The target is an Fe2OG dioxygenase domain-containing protein from Rotaria, possibly just one domain of it. The site is a largely hydrophobic stretch of strands, bordered by helices and loops. A 90-residue minibinder lays a strand alongside one of the target's and rests two helices on the neighbouring surface.

Target sequence: MGDEGSIQDLEVEWHDFLMKFHAENENAKQRLRKLYYFINEDFLPKQWPGEKNTSHWELMNLNERIRICRYEPGQYFAPHFDGIFKRSYMEQSQMTIMAYLNDSFTGGNTNFLDDSIKSHPITYALKPETGMVLIFQHDMFHEGEAVLTGKKYIMRSDVIYKRILIEPMSKQEHEARELLAQAELFEDQSNYDEASKCYRKAYKLWPDLEKEFGK

Starting binder: MDDDIEFKLIPFGNGKIILILKMDEEDFEELVKLLRELLKLIDSDDDDDDDSDDDEERIMELIMKIMEILMKIVEKFQKVMKEFKKKRKK

The predicted pose of the binder on its target:
């Protein structure tokens, strides 16, 4: 009878509220971003296969936009990759952190899939358990299976990494790379005219970037 | 040691890794309490506009505490990965 603290009664509206709160409160966003950073070395490979050896990433903090989601019977999340949250050229997410807030439901597994095969076979099926935390790279193809009975509650955020340059970057190169990151944001918004302006400005400011990205 | 926390590290090819941890009971209970308090603040009727500034600061405090709990998990993940990295390089 004393189920104080049960999470099963949470509403999806928390996600929308938190997103709006962070978007409209720049002071809060800046305070949260400064609250944590790690000095520790990145425990993952500093460079993925095929990456150039010009920088490495160090763990920094979490995306302050914490998302709380509720799935009711019949709801699912189709196979996908999680998006990269870019704050700038120097700061972006690389991993998802997800907490399962309950397990009083059936269905609703988190499945990792092989996206190189058209049928997308399951390579690992995770059955959620209350208090379980899952951490994985954004470039892992996965889904949330349909909930069959009960309600599924999760919390998720992104693990933010800071780029550490092997060699110092000039102000001009830094600005050009920030413009490229901005262009990508405009493309995500389908604002192709502004994205194009950013690309042209970046390449004019630091022409070597056009060789790197034009290849 | 650190033995109350069960974890699984699931390596995938090409350097991809899934880590599964279970939050310790005290941290999970605190997380749930913080989330419920946050829900009450979000859903509360604010007929008194005077309270909106206090609510905003409390919401910020709750979010920071939630992030602190999640960061403890990330720190444990980082420690676990460092230990496995040492063993594999031997």
């Amino acid at each position: 009878m004393g189920d104080e603290g049960s999470i099963q009664d949470l509403e999806v509206e928390w996600h929308d509220f938190l997103m709006k709160f962070h978007a409209e409160n720049e002071n809060a966003k800046q305070r949260l971003r400064k609250l944590y950073y790690f000095i520790n070395e990145d425990f993952l490979p500093k460079q993925w296969p095929g990456e150039k050896n010009t920088s490495h990433w160090e763990l920094m903090n979490l995306n302050e936009r914490i998302r709380i989601c509720r799935y009711e019977p019949g709801q699912y999340f189709a196979p996908h990759f999680d998006g990269i949250f870019k704050r700038s050229y120097m700061e972006q997410s690389q991993m998802t952190i997800m907490a399962y807030l309950n397990d009083s439901f059936t269905g609703g597994n988190t499945n990792f899939l092989d996206d190189s095969i058209k049928s997308h076979p399951i390579t690992y099926a995770l059955k959620p358990e209350t208090g379980m935390v899952l951490i994985f790279q954004h470039d892992m193809f996965h889904e949330g299976e349909a909930v069959l009975t009960g309600k599924k509650y999760i919390m998720r955020s992104d693990v933010i990494y800071k780029r550490i340059l092997i060699e110092p970057m000039s102000k001009q190169e830094h600005e050009a790379r920030e413009l490229l990151a901005q262009a990508e944001l405009f493309e995500d918004q389908s604002n192709y005219d502004e994205a194009s302006k950013c690309y042209r400005k970046a390449y004019k400011l630091w022409p070597d970037l056009e060789k790197e990205f034009g290849k | 040691m650190d033995d109350d926390i069960e974890f699984k590290l699931i390596p995938f090819g090409n350097g991809k890794i899934i880590l599964i941890l279970k939050m310790d009971e005290e941290d999970f209970e605190e997380l749930v309490k913080l989330l419920r308090e946050l829900l009450k603040l979000i859903d509360s009727d604010d007929d008194d506009d005077d309270d909106s500034d206090d609510d905003e600061e409390r919401i910020m405090e709750l979010i920071m505490k939630i992030m602190e709990i999640l960061m403890k998990i990330v720190e444990k993940f980082q420690k676990v990965m460092k230990e496995f990295k040492k063993k594999r390089k031997k």

Every structure and binding effect here is predicted from modelled interfaces, not measured. Mutations are always in the binder, and each mutant is built on and compared with the template, the best design so far.

## Position 73

Q: Good or bad for binding: methionine in place of Ile73?

A: Good, the prediction says. Both side chains reach from the second helix to target Val133. Flexible methionine may fit that hydrophobic spot more comfortably, though it finds no new partner. This mutant becomes the template.

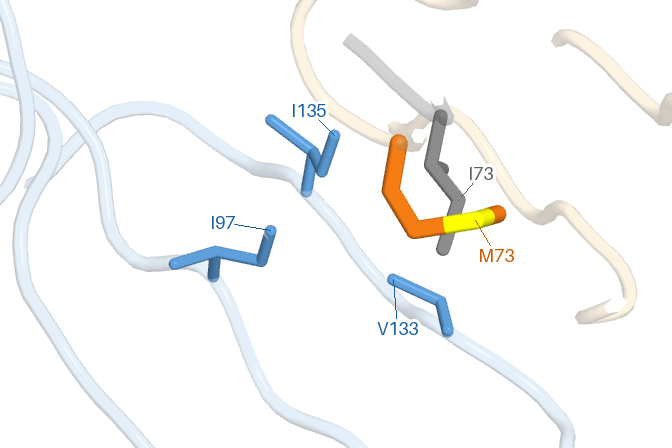
Methionine in place of Ile73 near target Ile97, Val133 and Ile135, with the old side chain gray, the new one orange and the target's residues blue. These views use one predicted model apiece and draw its polar contacts as dashes; the text goes by what most predictions agree on, which may be fewer bonds.

## Position 77

Q: Does leucine in place of Phe77 make binding tighter or looser?

A: Far looser, as modelled. The second-helix ring lies against target Met95 and Ile135, whereas leucine meets Leu59. The binder shifts, losing contacts with target Phe17, Ala28 and Val133 while gaining some along its strand. The smaller side chain may seat this template less securely, and is dropped.

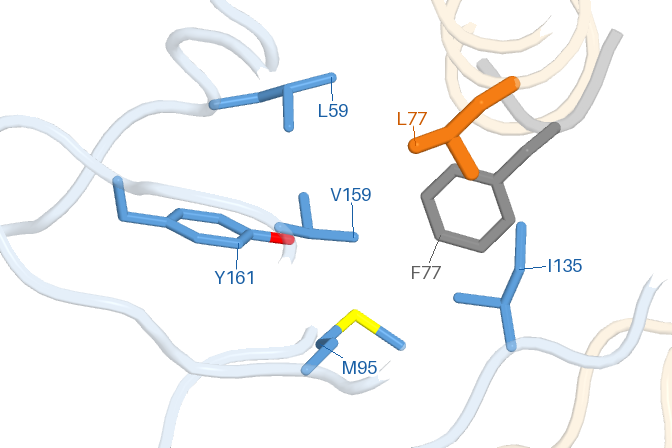
Leucine in place of Phe77, with target Leu59, Met95 and Ile135.

## Positions 36, 77 and 81

Q: How does binding change with glutamine in place of Arg36, leucine in place of Phe77 and leucine in place of Met81?

A: It is predicted to erode. Gln36 in the first helix gains target Trp14, Leu77 keeps target Met95 and Ile135, and Leu81 trades a graze of target Phe43 for Trp48. But the binder shifts, and positions 42, 56 and 59 let go of target Phe17 and Phe21, which may outweigh the gains. None is kept.

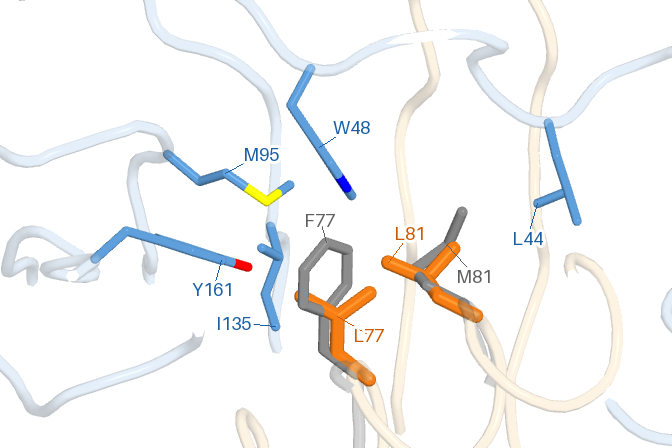
Leucines in place of Phe77 and Met81 near target Trp48, Met95 and Ile135, with the old binder laid onto the new pose.

## Position 31

Q: With isoleucine in place of Leu31, how well does the binder bind?

A: Probably about as well as before, by the prediction. Either isomer offers target Met155 similar hydrophobic bulk from the first helix. Leu31 stays.

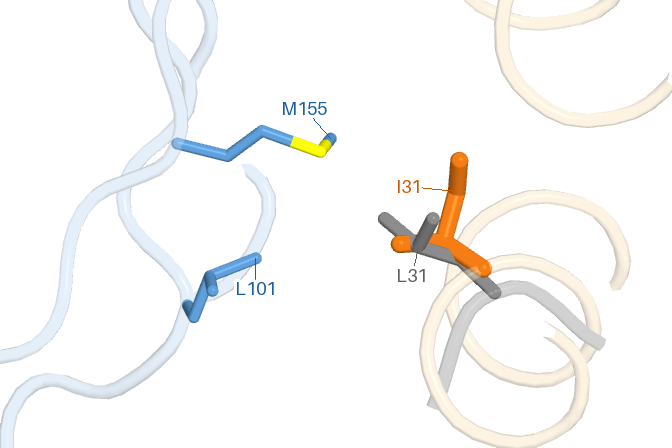
Isoleucine in place of Leu31, with target Leu101 and Met155.

## Positions 21, 42 and 78

Q: Good or bad: glutamine in place of Leu21, valine in place of Ile42 and leucine in place of Gln78?

A: Bad for predicted binding. Gln21 preserves the backbone hydrogen bond to target Val133 but puts a polar group beside a hydrophobic strand. Shorter Val42 keeps target Phe17 and loses Trp14, while position 78 switches from target Leu59 to Leu35. The second helix also loses target Phe21. Any of these could contribute, and the template stands.

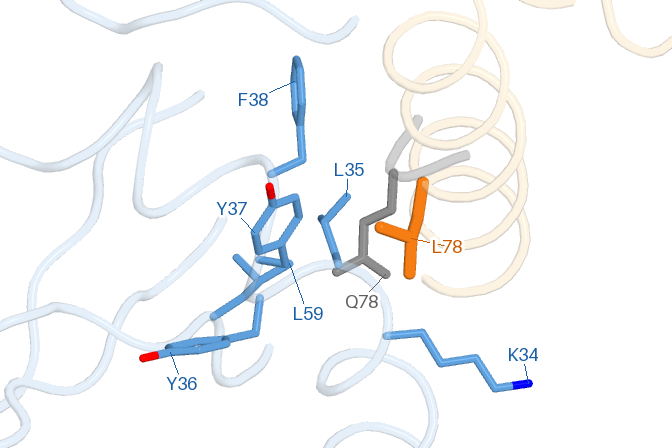
Leucine in place of Gln78, with target Leu35, Phe38 and Leu59.

## Positions 12, 19 and 84

Q: Is binding tighter or looser with glutamine in place of Phe12, methionine in place of Leu19 and tyrosine in place of Phe84?

A: Tighter, in the prediction. On the first strand, Phe12 touches target Phe112, Thr123 and Met140. Glutamine gives up Phe112, keeps Met140 and hydrogen-bonds to Thr123, whose hydroxyl suits a polar partner. Met19 retains the backbone bond to target Ile135, and neither ring at 84 makes steady contact.

Elsewhere, binder Leu21 now nestles against target Val133 and Ile135, and binder Leu38 reaches target Trp14. No single mutation can take the credit, and all three enter the template.

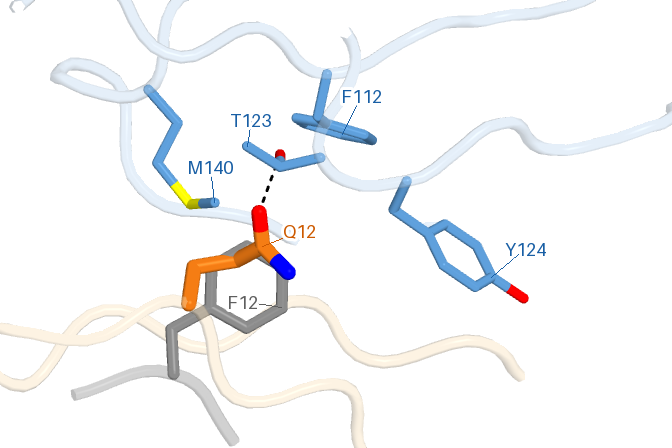
Glutamine in place of Phe12, with target Phe112, Thr123 and Met140.

## Position 77 revisited

Q: What does leucine in place of Phe77 do to binding on this template?

A: It leaves predicted binding about as is. Leucine keeps target Phe43 and Ile135 but loses Met95. Binder Met19 picks up Phe43 and Ile135, and Val74 also meets Phe43, so neighbours may compensate for the missing ring. Its value seems to depend on its surroundings. Phe77 stays.

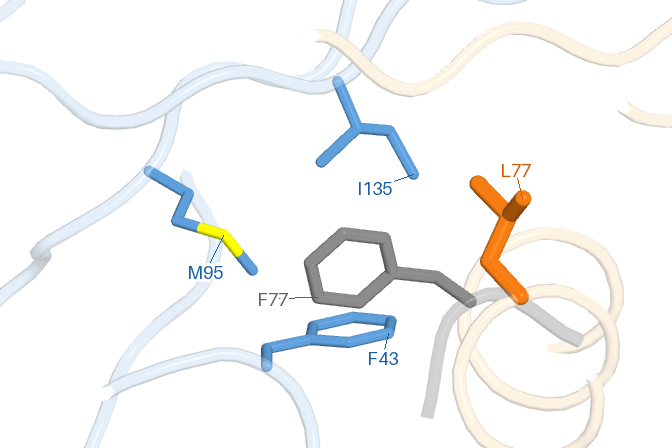
Leucine in place of Phe77, with target Phe43, Met95 and Ile135.

## Positions 17, 62 and 67

Q: How does the binder fare with tyrosine in place of Ile17, isoleucine in place of Leu62 and isoleucine in place of Met67?

A: About as well as before, as computed. Position 17 bonds to target Gln137 through its backbone, which tyrosine can also do. Position 62 has no steady contact either way, and Ile67 inherits target Leu62 and Glu64. Some contacts lapse elsewhere, and nothing is carried forward.

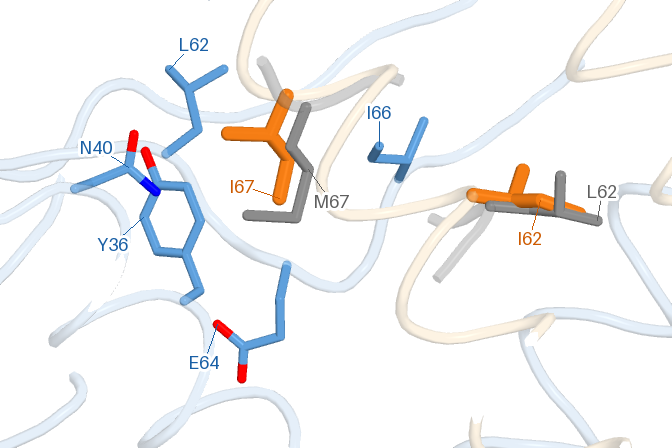
Isoleucines in place of Met67 and Leu62, with target Tyr36, Leu62 and Glu64.

## Positions 57, 59 and 60

Q: Good or bad: tyrosine in place of Glu57, leucine in place of Ile59 and aspartate in place of Met60?

A: Bad, according to the modelling. At the start of the second helix, Tyr57 forfeits the salt bridge to target Arg31. Leu59 leaves target Phe17 and Phe21 and only brushes Asn25. Short, charged Asp60 just grazes target Ala28, where methionine lies against Arg31 and Leu32. Together these losses plausibly loosen the hold on the target's helices, and the set is dropped.

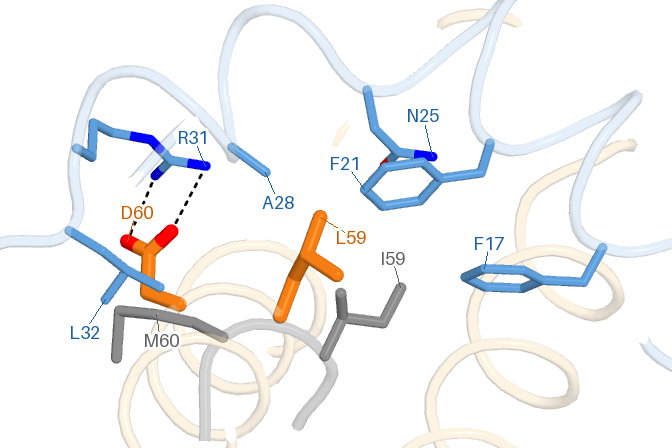
Aspartate in place of Met60 and leucine in place of Ile59, with target Phe17, Phe21, Arg31 and Leu32.

## Position 67

Q: Does isoleucine in place of Met67, on its own, tighten or loosen binding?

A: Neither; predicted binding is about the same. This second-helix position keeps target Glu64 and exchanges Leu62 for Tyr36, apparently an even trade. Met67 remains.

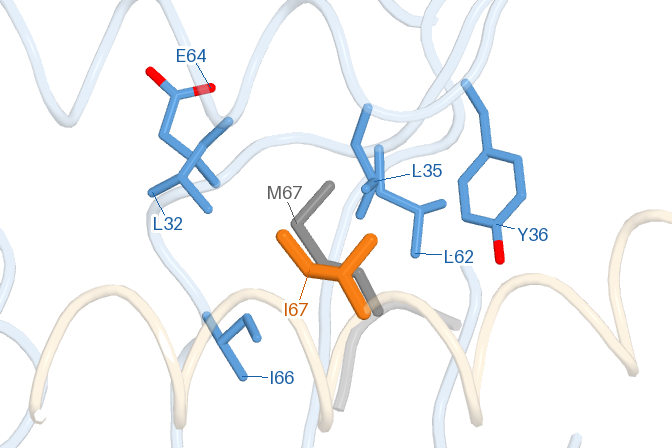
Isoleucine in place of Met67, with target Tyr36, Leu62 and Glu64.

## Position 56

Q: How does aspartate in place of Glu56 change binding?

A: Hardly at all, in the prediction. The shorter acid keeps the charge and the contact with target Phe21 but misses Asn25, suggesting that extra reach matters little. Glu56 stays.

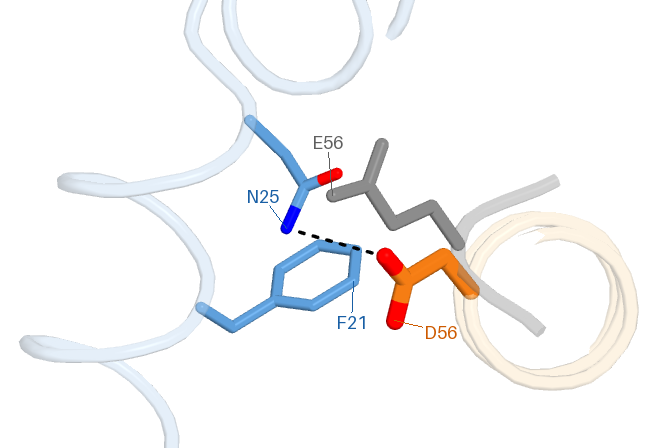
Aspartate in place of Glu56, with target Phe21 and Asn25.

## Position 38

Q: With valine in place of Leu38, how well does the binder bind?

A: It is expected to do about as well as before. Valine still meets target Trp14 from the first helix and adds Phe17, so a smaller hydrophobe seems adequate. The template is unchanged.

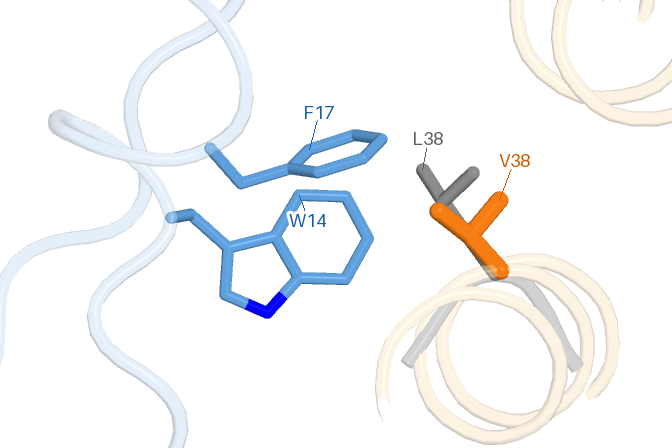
Valine in place of Leu38, with target Trp14 and Phe17.

## Positions 35, 74 and 85

Q: Good or bad: valine in place of Leu35, isoleucine in place of Val74 and glutamine in place of Lys85?

A: Neither, by the prediction. Val35 loses target Leu101. Larger Ile74 adds target Leu62 and Ile97 to Leu59 and Val159. Gln85 stays against target Phe43 but loses the hydrogen bond to Asp42's backbone. Gains and losses may cancel, and none is adopted.

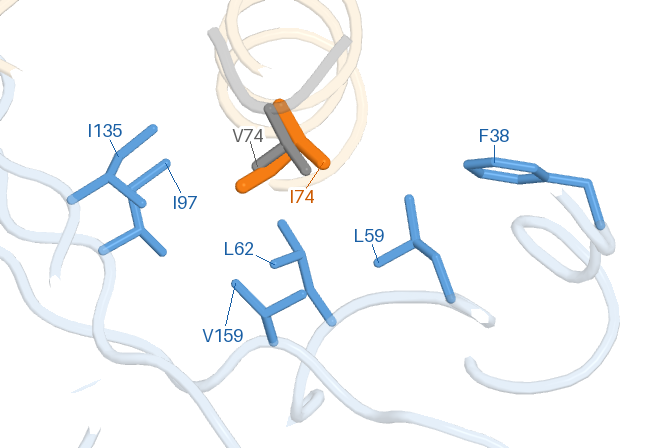
Isoleucine in place of Val74, with target Leu59, Leu62, Ile97 and Val159.

## Position 35

Q: Is binding tighter or looser with just valine in place of Leu35?

A: Neither; it is modelled to bind about as well. This first-helix position again loses target Leu101 while keeping Ile68 and Met155, which appear to suffice. Leu35 remains.

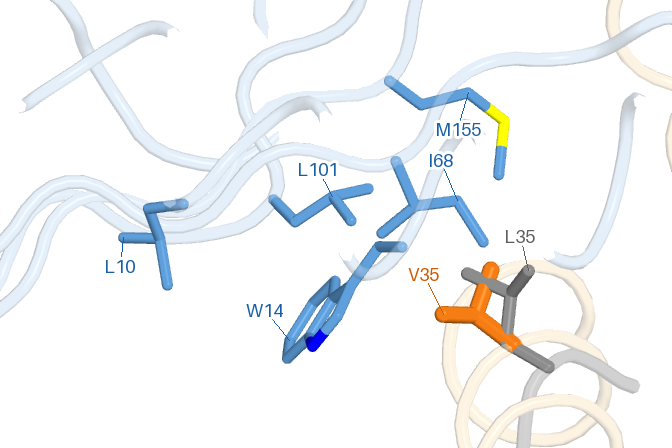
Valine in place of Leu35, with target Ile68, Leu101 and Met155.

## Position 82

Q: What does arginine in place of Lys82 do to binding?

A: It leaves computed binding about where it is. Lysine, late in the second helix, forms a salt bridge with target Glu41, while arginine finds no steady partner despite its matching charge. The bridge probably contributes little. Lys82 stays.

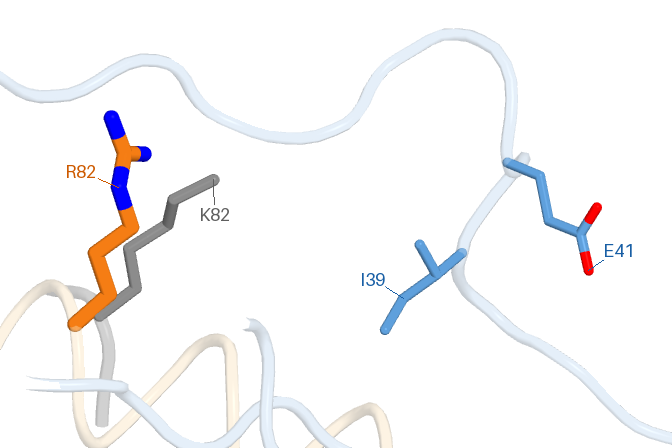
Arginine in place of Lys82, with target Ile39 and Glu41.

## Positions 16, 28 and 74

Q: How does the binder fare with glutamate in place of Lys16, tyrosine in place of Phe28 and leucine in place of Val74?

A: Less well, the prediction says, and it adopts a different pose. Glu16 keeps target Met140 but loses Gln137 and the hydrogen bond to Asp139's backbone, perhaps repelled by that acid. Tyr28 leaves target Leu101, meets Arg33 and Lys34, and hydrogen-bonds to Thr130's backbone. Leu74 trades target Leu59 for Leu62, Ile97 and Ile135. With the whole binder moved, the cause cannot be singled out, and the template stands.

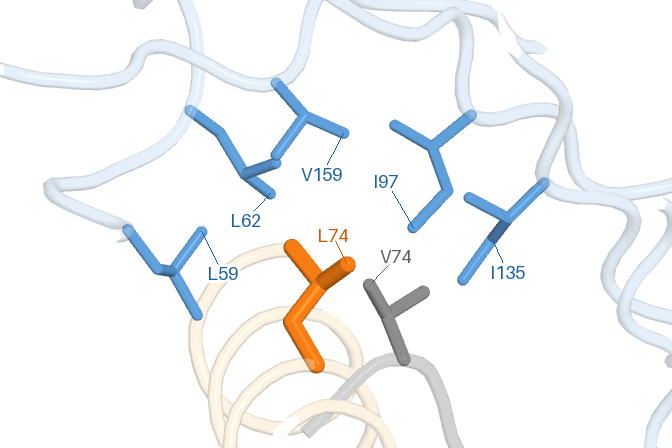
Leucine in place of Val74 near target Leu59, Leu62, Ile97 and Ile135, with the old binder laid onto the new pose.

## What this target wants

The best design carries Gln12, Met19, Met73 and Tyr84. It is predicted to bind better than the starting binder, with a confidently modelled interface.

Final binder: MDDDIEFKLIPQGNGKIIMILKMDEEDFEELVKLLRELLKLIDSDDDDDDDSDDDEERIMELIMKIMEILMKMVEKFQKVMKEYKKKRKK

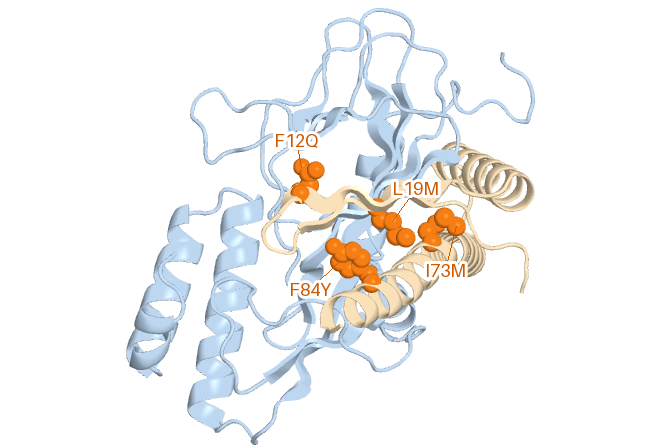
The whole final complex, with the target pale blue, the binder pale orange and side chains that differ from the start as orange spheres.

The predictions favor a binder strand whose backbone, at positions 17, 19, 21 and 23, bonds to target Gln137, Ile135, Val133 and Gly131. Hydrophobic side chains surround that pairing: binder Leu21 and Met73 on target Val133, Phe28 on target Leu101, and Phe77 on target Met95 and Ile135. Met73 is the only gain shown in isolation. Polar Gln12 beside target Thr123 is favored as part of a trio.

Against the target's helices, the predictions favor keeping binder Ile42, Ile59 and Met60 on target Trp14, Phe17, Phe21 and Leu32, with Glu57 opposite target Arg31. Every mutant that loses Phe21 fares worse, though each carries several mutations.

Similar hydrophobes are tolerated at binder positions 31, 35, 38 and 67, as are like-charged swaps at 56 and 82. The predictions caution against shrinking Phe77 without support from its neighbours, and against combinations that put polar groups at 21 or 60, reverse the charge at 16, or move the binder from its pose.